Side-chain recognition of a clostridial HxlR-type protein by a helical minibinder

The target is an HxlR-type helix-turn-helix domain protein from Clostridia.

Target sequence: MSSHENCPCMAQCPLNRALKLIGGKWKMQILCSLHNNGPTRYNQLKRTLDGVSNTVLAGALRELEVDGLVVRREFLEVPVRVEYDIAEQSRSLIPILDQLGRWCDSLSAEGGNTANSGDDPADNGGAAL

The site spans helical residues (Y42, N43, N54, T55, A58, G59, R62), strand residues (R72, R81, V82, Y84) and loops (R41 and E77 to V80). The binder is a 71-residue miniprotein that faces it mainly with its second helix.

Starting design: SPRREALLRQYKIAYRVYQELKEAIEARRRARAAGGRDADDDDDEEEDLELMAMLDGLADYLQDLYEAIQQ

Predicted starting complex, target first:
Amino acid sequence: MSSHENCPCMAQCPLNRALKLIGGKWKMQILCSLHNNGPTRYNQLKRTLDGVSNTVLAGALRELEVDGLVVRREFLEVPVRVEYDIAEQSRSLIPILDQLGRWCDSLSAEGGNTANSGDDPADNGGAAL
Amino acid sequence: SPRREALLRQYKIAYRVYQELKEAIEARRRARAAGGRDADDDDDEEEDLELMAMLDGLADYLQDLYEAIQQ
Repeated sequence: MSSHENCPCMAQCPLNRALKLIGGKWKMQILCSLHNNGPTRYNQLKRTLDGVSNTVLAGALRELEVDGLVVRREFLEVPVRVEYDIAEQSRSLIPILDQLGRWCDSLSAEGGNTANSGDDPADNGGAAL
Repeated sequence: SPRREALLRQYKIAYRVYQELKEAIEARRRARAAGGRDADDDDDEEEDLELMAMLDGLADYLQDLYEAIQQ
């Protein structure tokens, strides 16, 4: 997190616009999960996002769909099937999210002890935003 | 077999509910677009999110029933 003298945190700030699109606890995780796993059923996505409620997940998916970042495909053949997938225009966002994750990892490595190499790191941040 | 017949009956019922729920969601969206926007829109939107979660969950249930019928 860097502070810029010339970066106003106003409603028209590009970072504020980015937060409106992909902010909150779940939207970036949804995008990464769909990128990594491909087309995914709703309940599988919910299991991957440990702790999310149905209403919160449905809301995040709806907003991502309206913003064109996720697609919902319904197949009315037999069997009926609904899948979510990353939208084509979201592919260029994935490397940016990967870099953000790498930056966060670097903060743990600089200030961390054994936890930066552990398999089960205790209570990683990120949810407090 | 009686088990397979029961599963087929469950599938038909769930499929009808899926179609009715889908139409109900679409009707609510059309009514909201035609009726304008006011203070009750937030409650309607939360209800729509709950209905969509049910619709998606029901689709997964239908897929699971189909797989069980094929066994």

All structures and binding effects here are computed, and none is measured. Substitutions are always in the binder. Each trial is built on and compared with the current lead, at first the starting design.

Trial 1. E45Q and D56L replace two acids. Binder E45 has no steady contact, while D56 lies against target Y42, hydrogen-bonds to Y84 and forms a salt bridge with R72. The variant is dropped, with far weaker predicted binding. No reliable placement on the target emerges. Leucine cannot make the polar bonds of aspartate, but whether that causes the loss is unresolved.

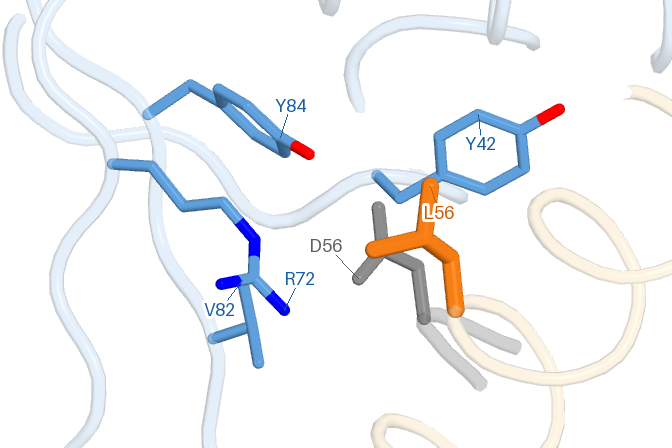
D56L beside target Y42, R72, V82 and Y84, with the old side chain gray, the new one orange and target residues blue. In every panel, a dashed line is a polar contact in that particular model; the text goes by what most predictions agree on, which may be fewer bonds.

Trial 2. Y11F, L49R, A59V and L62E come together. Binder Y11 grazes the target's V78–V80 loop, while L49, A59 and L62 rest on target G59 and R62, V82, and V80, respectively. The computed verdict is a large loss. The binding mode becomes uncertain. An arginine facing target R62 may be repelled, though any of the four changes could contribute.

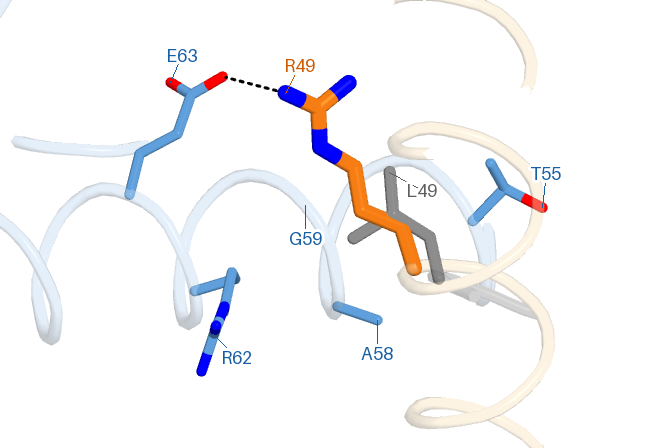
L49R near target T55, A58, G59, R62 and E63.

Trial 3. The substitutions are A53G, D56L, G57S and Y61D. Binder A53 rests on target N54, D56 engages target Y42, R72 and Y84, G57 brushes target N43, and Y61 has no steady partner. Introducing them gives tighter predicted binding, and the variant becomes the current lead. Binder L56 packs against target Y42 and V82, while G53 makes only glancing contacts. Binder S57 lies on target Y42 and joins D61 in hydrogen-bonding to target N43. Binder E50 gains hydrogen bonds to target N54 and T55, while Y15 and Y18 in the first helix lose contacts. Nonpolar packing beside a well-bonded asparagine plausibly explains the gain. Since D56L also appears in trial 1, its effect seems to depend on its companions.

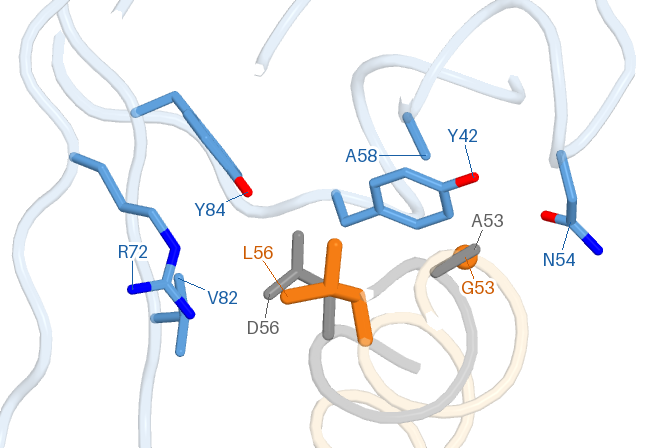
D56L and A53G among target Y42, N54, A58, R72, V82 and Y84.

Trial 4. Y18H changes a residue that skims target V80, and E50Y one that hydrogen-bonds to target N54 and T55. The pair probably impairs binding, according to the model, and is set aside. Binder H18 has no steady contact, Y50 only grazes target T55, and L56 leaves target V82, although Q63 gains a bond to the target V80 backbone. The bulky ring may fit poorly at position 50, but its effect is not isolated.

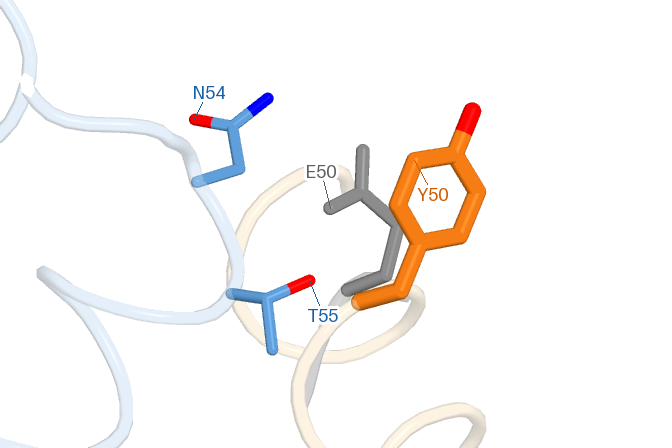
E50Y beside target N54 and T55.

Trial 5. Y11S shortens a residue that brushes target V78 and P79, and L56F enlarges the one packed on target Y42 and V82. This variant is discarded, with much weaker binding predicted. It has no dependable bound position. A rigid phenyl ring may be too large for the space leucine occupies, although Y11S could share the blame.

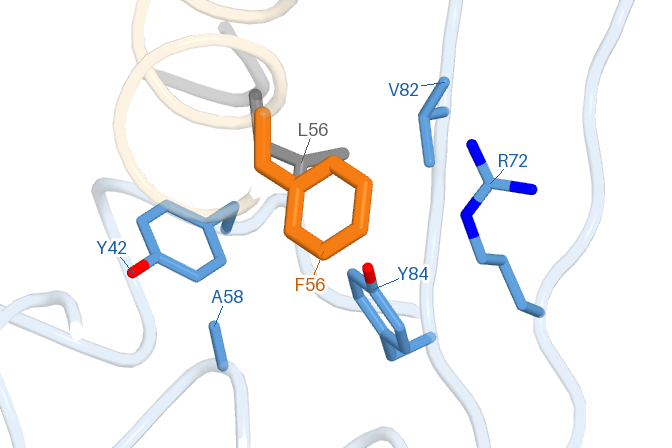
L56F among target Y42, A58, R72, V82 and Y84.

Trial 6. D61Q alters a hydrogen-bond partner of target N43, and L62I a residue now resting on target P79. The predicted verdict is neutral, and the current lead stays. Binder Q61 only brushes target N43, while I62 keeps the proline contact. The bond from position 61 appears dispensable here, and either branched side chain seems able to cover the proline ring.

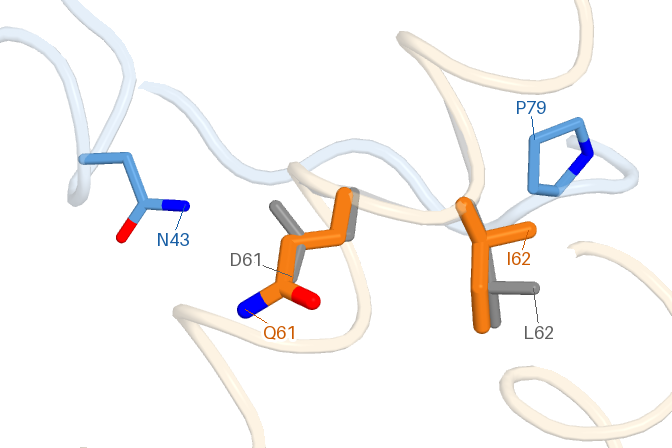
L62I and D61Q with target N43 and P79.

Trial 7. G53S adds a side chain where glycine skims target Y42, N54 and A58, and Y66E replaces a residue with no steady contact in this lead. With both introduced, we see far looser predicted binding. No trustworthy complex results. Serine may crowd a close approach between the helices, though the starting design accommodates alanine there, and the new charge at 66 may also matter.

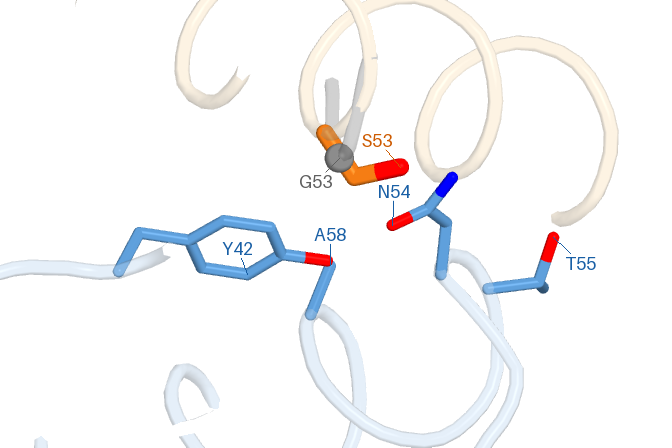
G53S near target Y42, N54, T55 and A58.

Trial 8. E46H, L49V, E50L and Y66F are combined. Binder E46, L49 and E50 all meet target T55, with L49 also on target G59 and E50 bonded to target N54; Y66 has no steady partner. The set probably impairs binding severely in the model and is not kept. The binder's placement is unreliable. Changing three neighbors of one threonine may be too disruptive, but no single cause can be identified.

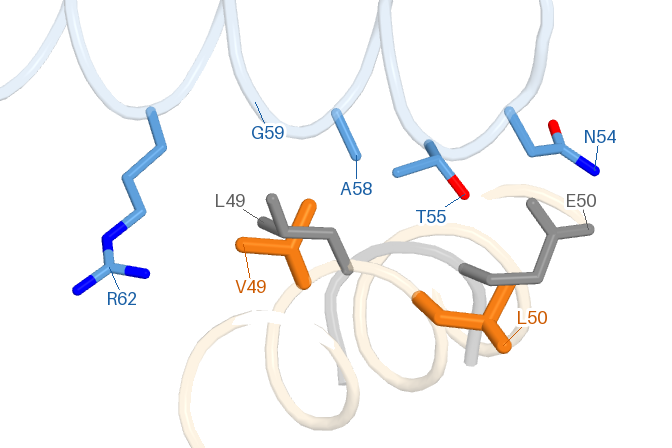
L49V and E50L facing target N54, T55, A58, G59 and R62.

Trial 9. The substitutions are L49M, D60H, D61N and E67Q. Binder L49 lies on target T55 and G59, D60 hydrogen-bonds along target R41 to N43, D61 bonds to target N43, and E67 grazes target R81. The variant is dropped, its predicted binding far weaker. No convincing binding mode remains. A carboxylate is well suited to accepting bonds from backbone NH groups, so D60H is a reasonable suspect, as is removing three acids near target arginines.

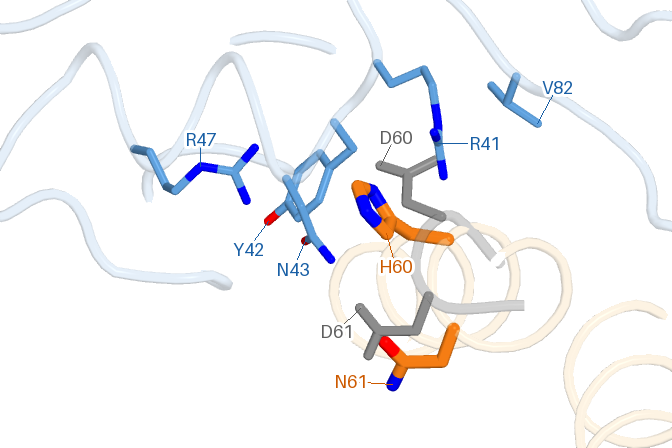
D60H and D61N near target R41, Y42, N43, R47 and V82.

Trial 10. E45Q changes a residue without steady contact, and L49D the leucine on target T55 and G59. The computed verdict is a gain, and this becomes the current lead. Binder D49 sits against target A58 and G59 and forms a salt bridge with target R62, on which binder Q45 now packs. Binder E50 loses its hydrogen bonds. Engaging the arginine likely outweighs that loss, though the two substitutions share the credit.

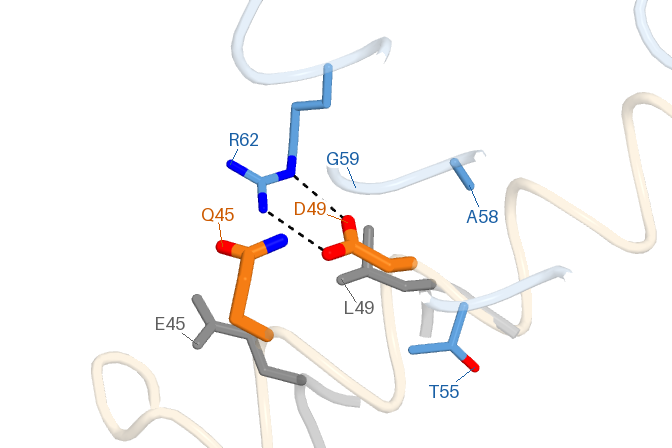
L49D and E45Q with target T55, A58, G59 and R62.

Trial 11. E46I, L56M, A59G and D60S come together. Binder E46 rests on target T55, L56 on target Y42, V82 and Y84, and A59 lightly on target V80, while D60 bonds along target R41 to N43. Introducing the four gives looser predicted binding, so the current lead stays. Binder I46 only skims the threonine, M56 trades target V82 for A58, G59 has no steady contact, and S60 holds only target N43. New contacts elsewhere, including a salt bridge from binder E67 to target R41, apparently cannot offset the thinner packing and bonding.

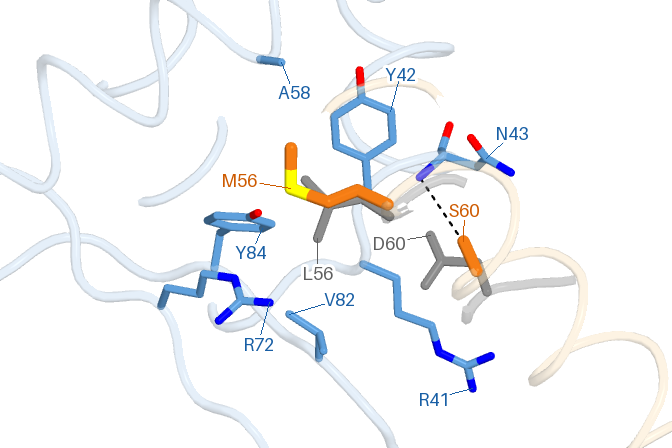
D60S and L56M among target R41, Y42, N43, A58, R72, V82 and Y84.

Trial 12. D49E, E50D, D61I and Q63R are combined. Binder D49 pairs with target R62, E50 grazes target T55, D61 bonds to target N43, and Q63 lies on target P79 and R81. The model suggests that the set greatly impairs binding, and it is rejected. Binder E49 keeps the salt bridge but approaches target E63, while R63 pairs with target E77 but sits near target R41 and R81. Binder D50 gains a hydrogen bond and I61 loses one. Like-charge repulsion plausibly outweighs the new pairings.

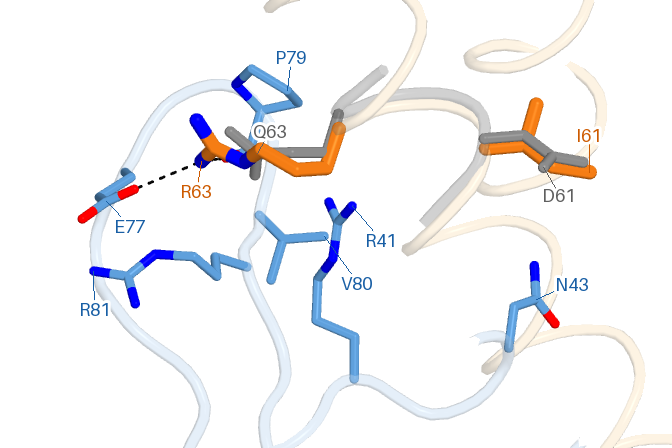
Q63R and D61I with target R41, N43, E77, P79, V80 and R81.

Trial 13. Q45W and D49E alter the two residues engaging target R62. The variant is dropped, with much weaker computed binding. Binder W45 finds no steady partner and L56 leaves target V82, although E49 retains the salt bridge and E50 bonds to target T55. Both D49E variants fare badly, hinting that length matters as well as charge, but neither tests it alone.

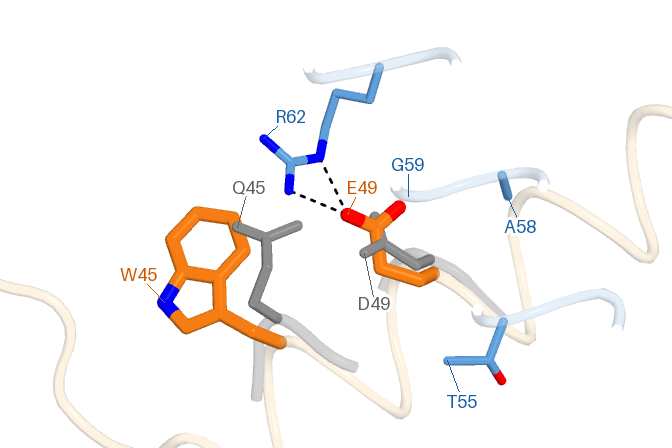
D49E and Q45W facing target T55, A58, G59 and R62.

Trial 14. D60E lengthens the acid bonded along target R41 to N43, and D64M replaces a salt-bridge partner of target R41. The predicted verdict is a large loss, leaving the current lead in place. Binder E60 still bonds to target Y42 and N43, but M64 has no steady contact. Binder D61 loses target N43, and Y66 loses a contact with target P79. The missing ion pair and a shift to accommodate the longer acid may both contribute.

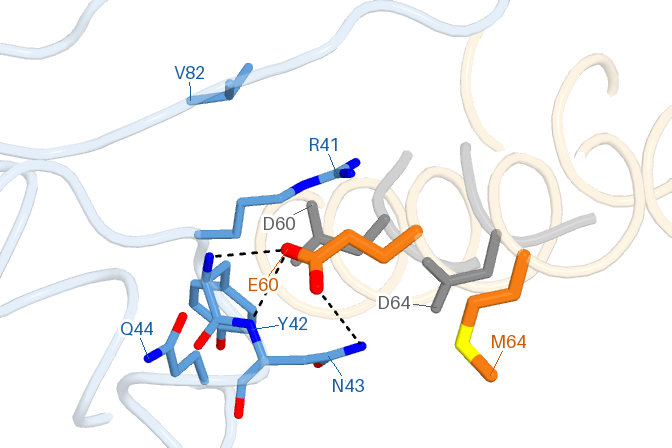
D60E and D64M near target R41, Y42, N43, Q44 and V82.

Trial 15. D49I replaces the acid paired with target R62, and L62V shortens the leucine on target P79. With these introduced, predicted binding is far looser, and neither is kept. Binder I49 packs on target T55 and A58, and V62 still reaches the proline, but Q45 leaves target R62 and D60 loses its backbone bond to target R41. Giving up both contacts with target R62 is a likely cost.

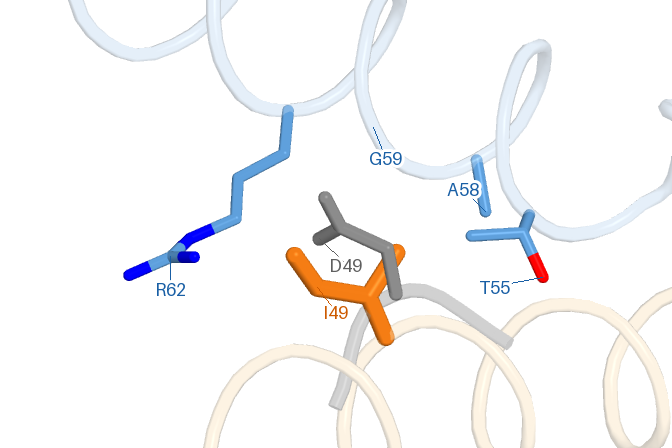
D49I beside target T55, A58, G59 and R62.

Trial 16. E46D shortens the residue on target T55, and D64N neutralizes the acid paired with target R41. The pair probably impairs binding, by prediction, and is set aside. Binder D46 keeps its contact, while N64 makes a hydrogen bond in place of the salt bridge. Binder D60 and D61 each lose a bond nearby. Together with trial 14, this suggests that charge at position 64 helps secure this patch.

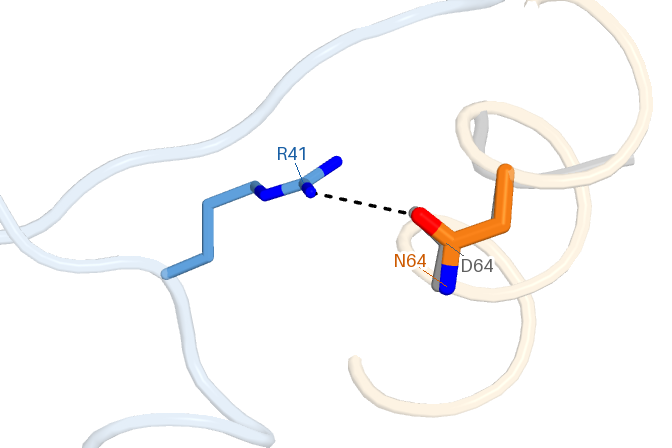
D64N beside target R41.

Trial 17. L55K changes a residue with no steady contact, and A59I enlarges one that just reaches target V80. The variant is a keeper, predicted to bind better, and becomes the current lead. Binder I59 packs on target V80 and V82, while L56 gives up the latter. Binder K55 makes no steady contact. A larger aliphatic group covering both valines is the likelier explanation, although an indirect effect of lysine is possible.

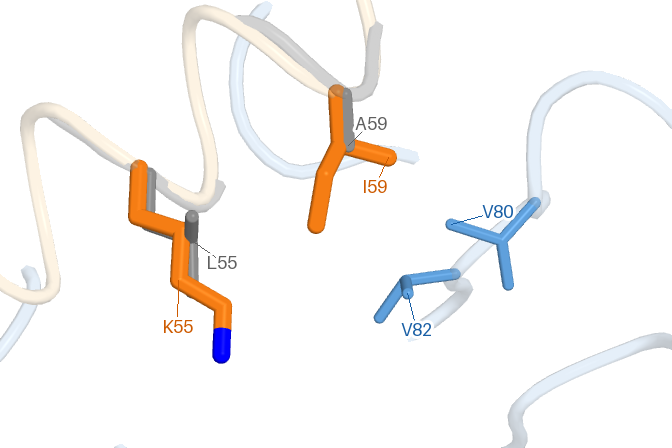
A59I and L55K with target V80 and V82.

Trial 18. A24E changes a first-helix residue without steady contact, and E50L one that now only grazes target T55. The computed verdict is neutral, and the current lead stays. Binder E24 finds no steady partner, and L50 merely brushes target N54 and T55. Neither position seems to contribute much in this lead.

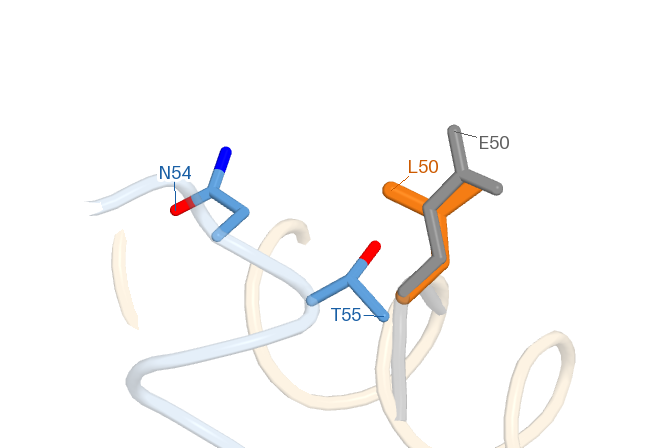
E50L beside target N54 and T55.

Trial 19. L8I alters another first-helix residue without steady contact, and E50L again replaces the glutamate skimming target T55. Introducing them leaves predicted binding steady, and neither is carried forward. Binder I8 has no steady contact, and L50 again touches target N54 and T55 only lightly. Two similar results suggest that position 50 has become peripheral.

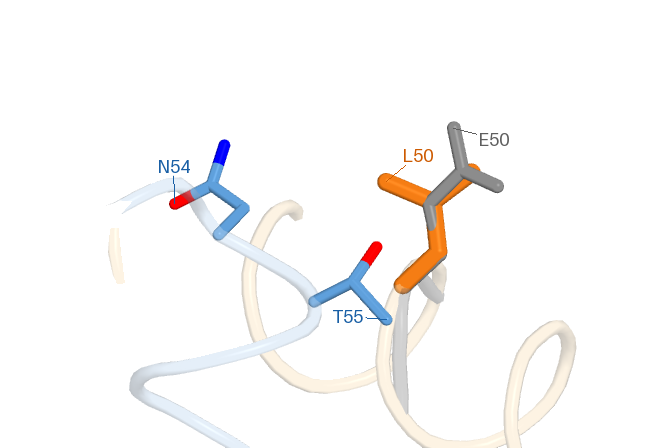
E50L with target N54 and T55.

The best design overall is that of trial 17, carrying E45Q, L49D, A53G, L55K, D56L, G57S, A59I and Y61D. Its interface is modelled with confidence, and its predicted binding is far better than that of the starting design.

Final design: SPRREALLRQYKIAYRVYQELKEAIEARRRARAAGGRDADDDDDQEEDDELMGMKLSLIDDLQDLYEAIQQ

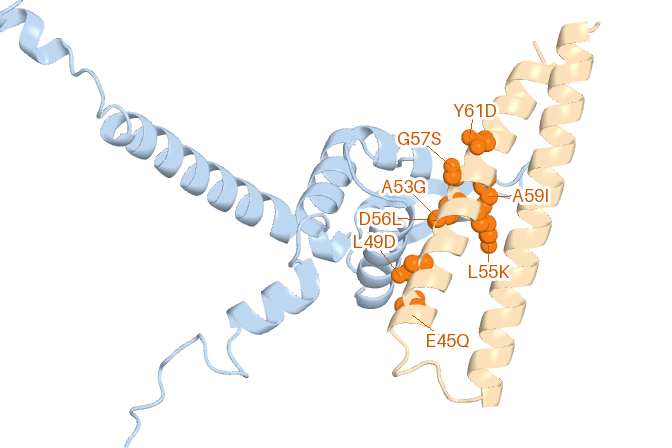
The final complex, with the target pale blue, the binder pale orange and the side chains that differ from the start as orange spheres.

The predictions favor a binder whose second helix presents a nonpolar center between two acidic patches, with the caveat that every trial changes several residues at once. In the center, they favor leucine at binder position 56 against target Y42 and Y84, isoleucine at 59 over target V80 and V82, and glycine at 53. Leucine or isoleucine at 62, along with Y66, covers target P79.

On one side, they favor aspartate at binder position 49 and glutamine at 45, both engaging target R62, with E46 on target T55. On the other, binder S57, D60 and D64 engage target R41 to N43 through hydrogen bonds and a salt bridge, while the neutral binder Q63 bonds to target E77 and the P79 backbone. Positions 50 and 61 appear more forgiving. The predictions caution against placing arginine near the target's arginines, lengthening or replacing the aspartates at 49 and 60, removing the charge at 64, and putting an aromatic ring at 56.